# Editing a minibinder against a DUF2867 domain-containing protein

The target is a DUF2867 domain-containing protein: MTTATETQVPDLVAELGLLDRVDYEDAYTVSTGASRTPEQWLRAFLEGAPRWFQLPWAGLGKALLGAKFGPVTPTPGYVLGWKILHQGNDSFAVGLDSSAGLRARLIAVTAPGRVVVATLIALDTPYARNAWPVIRRGHRFFAPYLLRRAASR

The starting binder, and first parent sequence, is: MEEFAFSERYLRRLERFFRRLLRRHPEATRRVAAADRGGSLSELFAEVEGGEEVFVIFLLFFAIEFLRLLRIYRRVRRAERRRRRRRRR

A model of the two together, with the target as the first chain:
Amino acid sequence: MTTATETQVPDLVAELGLLDRVDYEDAYTVSTGASRTPEQWLRAFLEGAPRWFQLPWAGLGKALLGAKFGPVTPTPGYVLGWKILHQGNDSFAVGLDSSAGLRARLIAVTAPGRVVVATLIALDTPYARNAWPVIRRGHRFFAPYLLRRAASR
Amino acid sequence: MEEFAFSERYLRRLERFFRRLLRRHPEATRRVAAADRGGSLSELFAEVEGGEEVFVIFLLFFAIEFLRLLRIYRRVRRAERRRRRRRRR
């Protein structure tokens, strides 16, 4: 019940037009009895992680990718510096761009008894394309971890 | 690729910090590096989950990832400088 598993990115995510080109995508799902909105799920996913986990990851993004975080303190329009791009009844999306040309989108999608967190990536430069395989390994471990953690709280 | 990274001074400070961290934990670093090469990081993290050891294992994994990415960053920067010099000749 607490295991997050890889699934297909829901079709509705493409309809949101979050990226003009998607070079990588994945999605993780968990069964849940919780009555959270998609926004509450994405906030639990991002904001619920411990700071010793959040800060090194954000630091790497800033130092070696030039991640363009917005305000990381509670600010309308942002979730931990990720810009809110879409707010719907069944989906909620945020985005983060970088000077390296790695553009990321995170989307929470709710359905009866389950939640999906999808990730979309665009890679605009040779550096971003070389860096992504390194970043992807961490991402593919931590995304299901954070989702499982959010579901257990 | 524009001016998006911290200055080389700051990158060298971060590099020294992470190299020191790895040196202070040689056995754990070898475990993480081997698990990473063998594709068994999930098993390693599951083995230590629930204890304070998971924090150290995470930081060592992160240090390894940072140093790998830094090497890529420097390689691409050098290649860009060479291309810019050729265009100006």

All structures and binding effects described here are computed predictions rather than measurements.

## Round 1: Ala5Leu

What does a larger hydrophobic side chain do in the binder's N-terminal loop?

Ala5Leu roughly matches the parent sequence in silico and is not kept. Ala5 only grazes target Ala63, while leucine rests against target Lys62, a contact that apparently adds little.

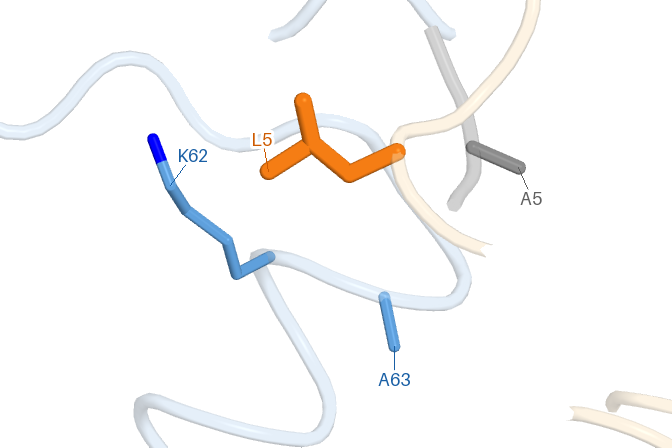
Ala5Leu beside target Lys62 and Ala63, with the old side chain gray, the new one orange and target residues blue. Each close-up shows one of several predicted models, with close polar atoms joined by dashes; some don't hold up in repeat predictions, and the text doesn't count them.

## Round 2: Leu69Ala + Tyr73Glu

How does the binder's fourth helix respond to one smaller side chain and one acidic replacement?

Leu69Ala + Tyr73Glu greatly underperforms in silico, so the parent sequence stays. Leu69 sits among target Leu60, Leu64, Ala131 and Ile135, and Tyr73 meets target Leu64 and Tyr127. The variant cannot be placed reliably on the target. Lost hydrophobic packing is a plausible cause, though neither edit is tested alone.

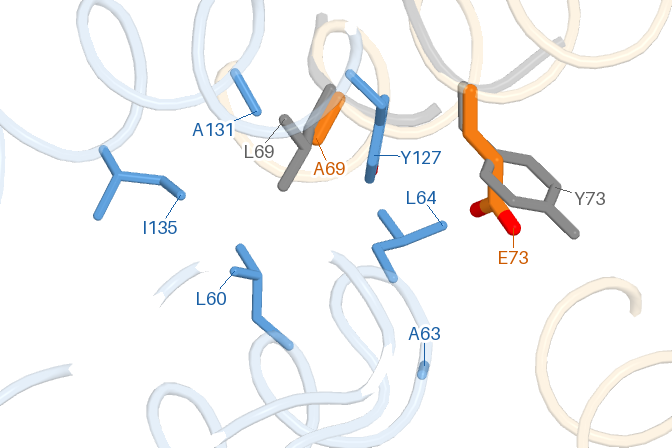
Leu69Ala + Tyr73Glu overlaid on the parent sequence's pose, with target Leu60, Leu64, Tyr127, Ala131 and Ile135.

## Round 3: Phe4Leu + Phe58Glu

What follows when the N-terminal loop and helix 4 each exchange a phenylalanine?

In silico, Phe4Leu + Phe58Glu underperforms the parent sequence and is dropped. Phe4 spans target Leu64, Leu65, Ser99, Ala100 and Tyr127, whereas leucine reaches only Leu65. Glu58 retains target Trp52 and Pro56 but loses Phe53 and Phe142. Reduced packing at either site could be responsible.

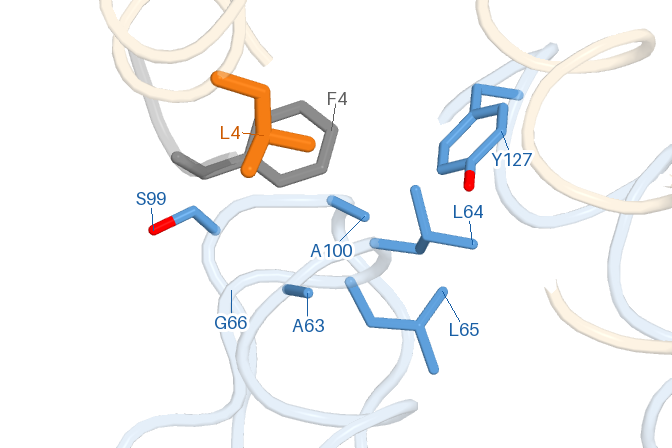
Phe4Leu with target Leu64, Leu65, Ser99, Ala100 and Tyr127.

## Round 4: Phe58Arg

How does a positive charge fare at binder position 58?

Phe58Arg outperforms in silico and becomes the parent sequence. Phenylalanine touches target Trp52, Phe53, Pro56 and Phe142, while arginine keeps only Trp52. Binder Phe62 picks up target Trp52 and Phe53, and binder Phe66 replaces Leu69 against target Leu60. Binder Phe55 leaves Trp52, and binder Glu49 loses its salt bridge to target Arg148. Arginine can lie favorably against tryptophan, and the repacking may help, but these mixed changes do not clearly explain the gain.

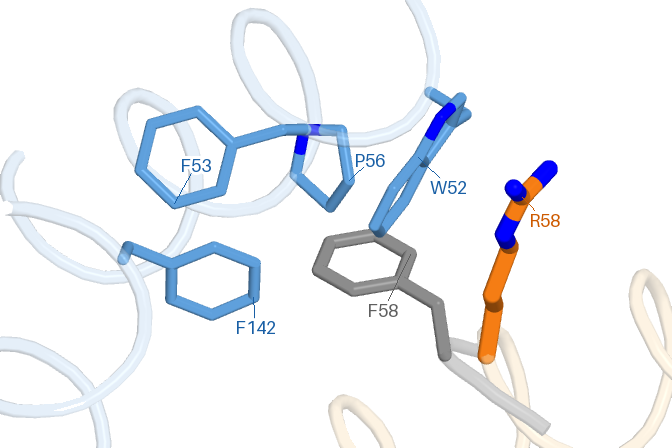
Phe58Arg with target Trp52, Phe53, Pro56 and Phe142.

## Round 5: Glu2Val + Phe61Leu

What is the effect of branched hydrophobic residues at these loop and helix 4 positions?

Glu2Val + Phe61Leu underperforms in silico and is set aside. Val2 settles against target Ser99 and Ala100, where glutamate only brushes Ser99. Leu61 keeps target Phe142 and adds Trp57. Although other contacts also form, binder Phe62 loses target Trp52 and Phe53, and that aromatic packing may matter more.

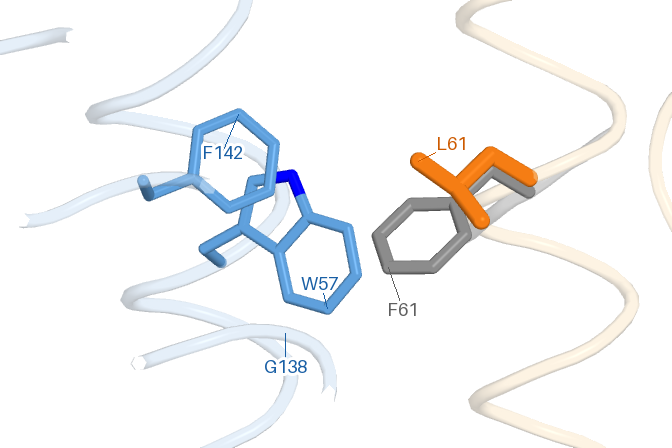
Phe61Leu with target Trp57, Gly138 and Phe142.

## Round 6: Glu3Asp + Arg68Leu

What happens when a loop acid shortens and helix 4 trades a charge for leucine?

Glu3Asp + Arg68Leu outperforms the parent sequence in silico, and both edits carry forward. Neither acid at position 3 touches the target consistently. Arg68 contacts target Val134 but lies near the positive target Arg137. Leucine keeps the Val134 contact without the charge, and binder Leu41 gains target Phe141. Relief of repulsion is the likeliest explanation, though the edits are not separated.

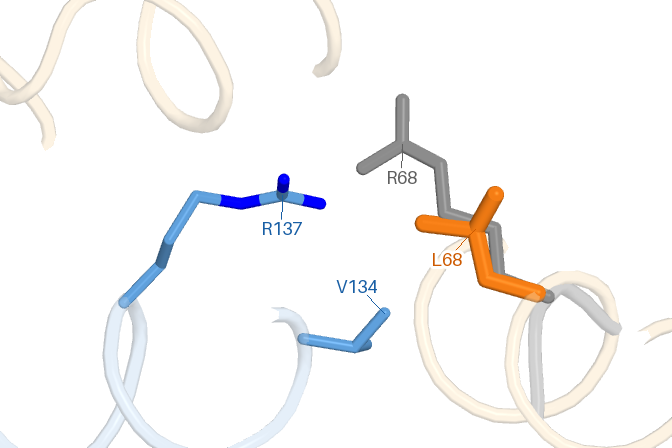
Arg68Leu with target Val134 and Arg137.

## Round 7: Arg58Met + Ile72Tyr

How do methionine and tyrosine compare with these helix 4 residues?

Arg58Met + Ile72Tyr underperforms by a wide margin in silico and is discarded. In the parent sequence, Arg58 meets target Trp52, and Ile72 fits against target Tyr127, Asn130 and Ala131. No dependable pose emerges for the variant, so crowding by tyrosine is only one possibility.

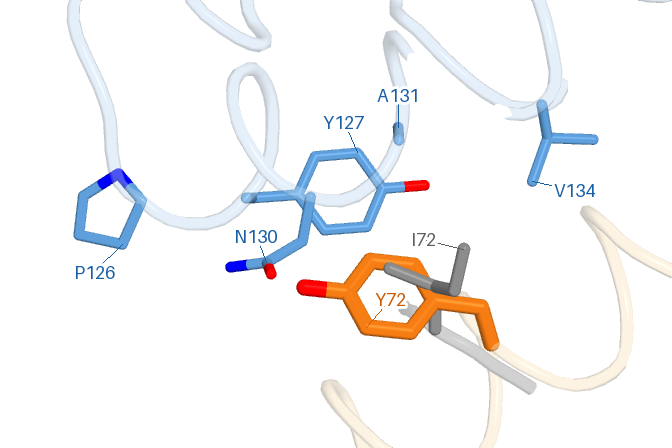
Ile72Tyr with target Pro126, Tyr127, Asn130, Ala131 and Val134.

## Round 8: Val76Phe

What does an aromatic ring do farther along helix 4?

With Val76Phe, the binder outperforms in silico, giving a new parent sequence. Valine reaches only target Tyr127, while phenylalanine also covers Pro126 and Asn130. Binder Tyr73 gains contact with target Leu64 as well. The broad ring probably suits this stretch of target helix by covering surface beyond valine's reach.

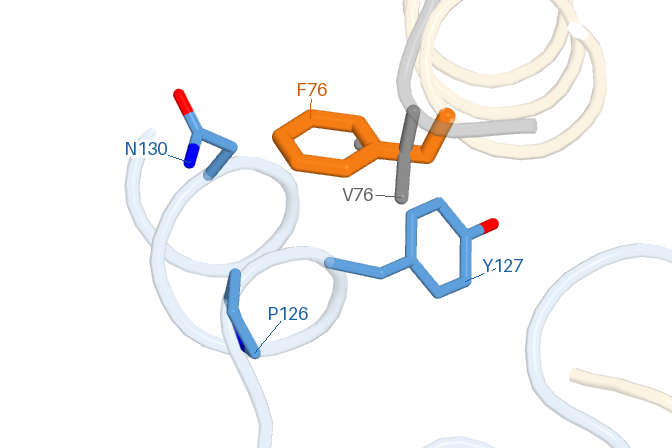
Val76Phe with target Pro126, Tyr127 and Asn130.

## Round 9: Tyr73His

Does the kind of ring at binder position 73 matter?

Tyr73His comes out about level in silico, and tyrosine stays. From helix 4, both rings contact target Leu64 and Tyr127, suggesting that histidine can do similar work. A new contact between binder Phe45 and target Trp52 brings no evident advantage.

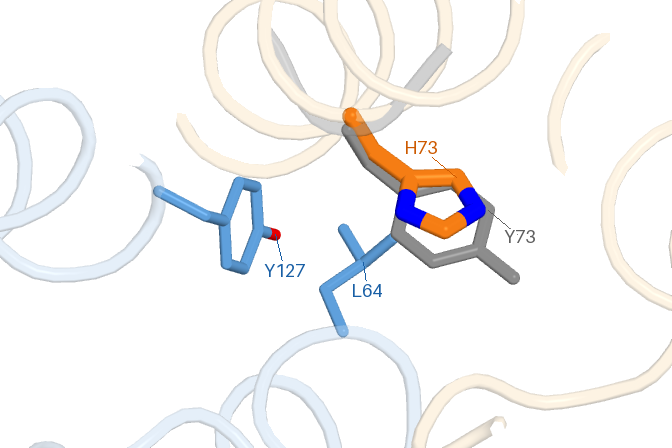
Tyr73His with target Leu64 and Tyr127.

## Round 10: Leu69Tyr

What comes of placing tyrosine at position 69 of helix 4?

Leu69Tyr severely underperforms the parent sequence in silico and is rejected. Leucine nestles among target Leu64, Ala131, Val134 and Ile135. Tyrosine loses Val134 and adds target Leu65. Its rigid ring and polar hydroxyl probably fit this aliphatic patch poorly, even though most contacts remain.

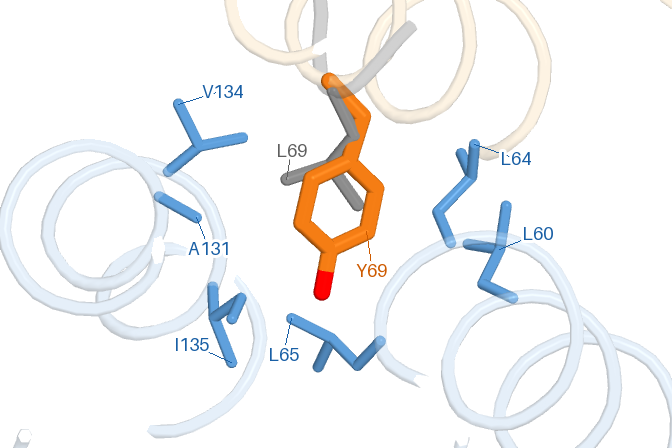
Leu69Tyr with target Leu64, Leu65, Ala131, Val134 and Ile135.

## Round 11: Arg37Ala

How does trimming an arginine in the binder's second helix play out?

Arg37Ala makes essentially no difference in silico, leaving the parent sequence in place. Arginine has no persistent target contact here, and alanine merely skims target Arg137, so this side chain seems to contribute little.

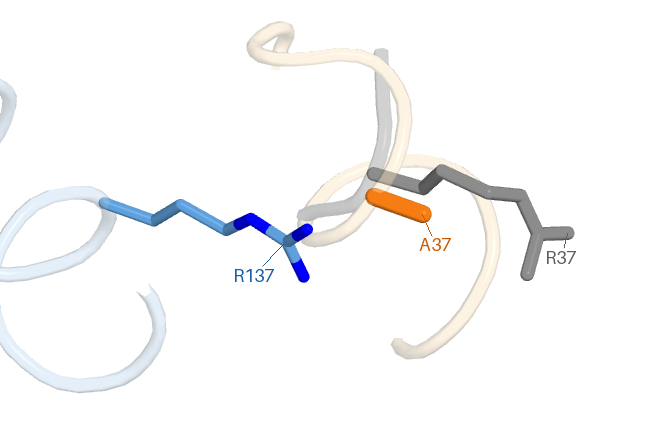
Arg37Ala with target Arg137.

## Round 12: Ile72Met + Tyr73Met

What do neighboring methionines do in helix 4?

The pair Ile72Met + Tyr73Met underperforms in silico and is not retained. Position 72 keeps target Asn130 but trades Tyr127 for Ala131, while position 73 still meets target Leu64 and Tyr127. Flexible methionines may pack less firmly, although the contacts alone do not settle the cause.

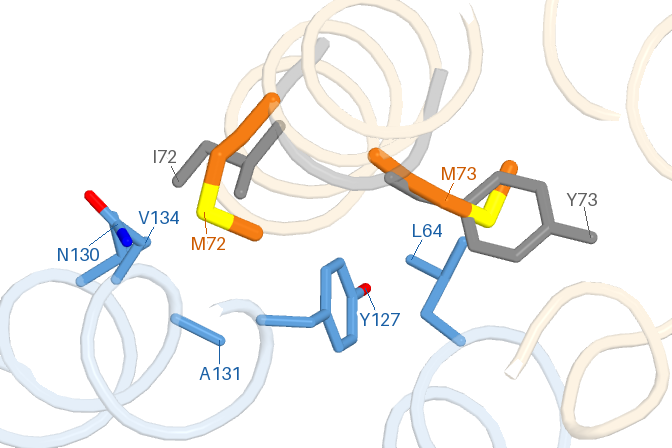
Ile72Met + Tyr73Met with target Leu64, Tyr127, Asn130, Ala131 and Val134.

## Round 13: Asp36Trp + Ile72Trp

How does the binder fare with a tryptophan in each of helices 2 and 4?

In silico, Asp36Trp + Ile72Trp underperforms heavily, and the parent sequence stands. Asp36 forms a salt bridge with target Arg137, which Trp36 replaces with packing. Trp72 touches target Tyr127 and Asn130, as isoleucine does, while binder Phe62 shifts from target Trp57 to Leu60. Added bulk may disturb how the helix sits, but neither edit can be singled out.

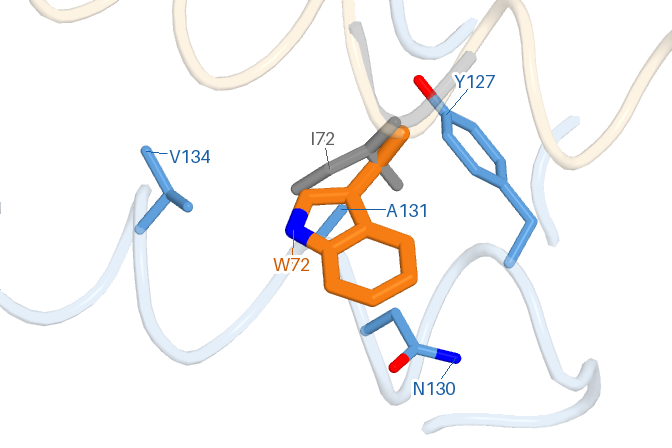
Ile72Trp with target Tyr127, Asn130, Ala131 and Val134.

## Round 14: Phe4His + Arg58Ile

What results from a more polar ring in the loop and isoleucine in helix 4?

Phe4His + Arg58Ile underperforms the parent sequence in silico, so neither edit is kept. His4 holds target Leu65 and Ser99 but gives up Leu64, Ala100 and Tyr127. Ile58 still touches target Trp52, though binder Phe62 no longer does. As in round 3, thinner packing at position 4 may contribute, but position 58 changes too.

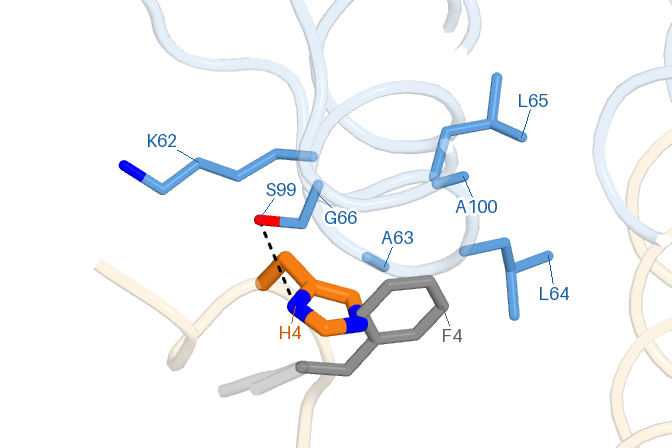
Phe4His with target Leu64, Leu65, Gly66, Ser99 and Ala100.

## Round 15: Phe6Ala + Asp36His

What happens with alanine in the loop and histidine in helix 2?

Phe6Ala + Asp36His outperforms in silico and is carried forward. Like phenylalanine, Ala6 touches target Ala63, but their backbones now share a hydrogen bond, as do those of binder Phe4 and target Gly66. His36 replaces the salt bridge to target Arg137 with a backbone hydrogen bond and lies against both Arg137 and Val134. Binder Glu65 gains target Trp57 and Leu60. The smaller alanine may let the loop settle closer, though either edit could supply the benefit.

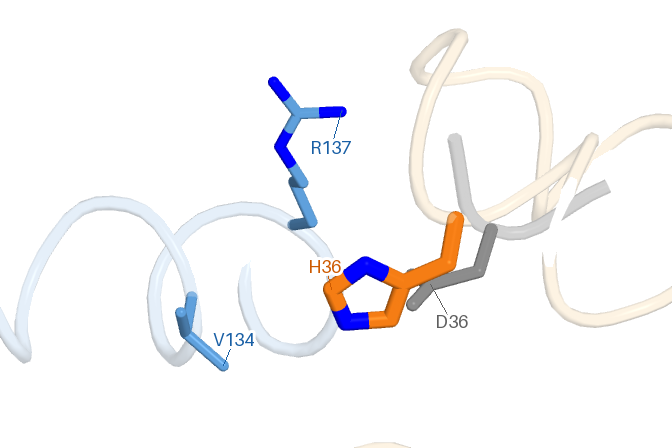
Asp36His with target Val134 and Arg137.

## The resulting design

The best design combines Glu3Asp + Phe6Ala + Asp36His + Phe58Arg + Arg68Leu + Val76Phe. It far outperforms the starting binder in silico, and its interface is predicted with confidence.

Its sequence is: MEDFAASERYLRRLERFFRRLLRRHPEATRRVAAAHRGGSLSELFAEVEGGEEVFVIRLLFFAIEFLLLLRIYRRFRRAERRRRRRRRR

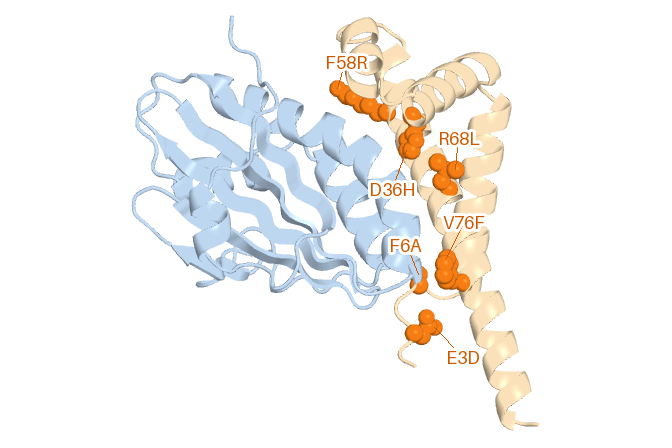
The whole final complex, with the target pale blue, the binder pale orange and side chains that differ from the start as orange spheres.

## What this target wants from a binder

The predictions favor a largely hydrophobic face on binder helix 4. Its Phe61, Phe62 and Phe66 cover the target's aromatic and leucine-rich surface around Trp57, Leu60 and Phe142. Single edits support arginine over phenylalanine at position 58, leucine over tyrosine at 69, and phenylalanine over valine at 76. Position 73 accepts tyrosine or histidine. Paired edits point, less certainly, to isoleucine at 72 and an uncharged leucine at 68.

Outside that helix, the models favor binder Phe4 against target Leu64, Leu65 and Tyr127. They also favor a small residue at binder position 6, where the loop hydrogen-bonds to the target backbone, together with histidine at 36 beside target Arg137.

The clearest predicted change to avoid is tyrosine at binder position 69. Combined edits also argue against shrinking Leu69 while making position 73 acidic, placing large rings at 72, replacing Phe4, or leaving a positive charge at 68 near target Arg137.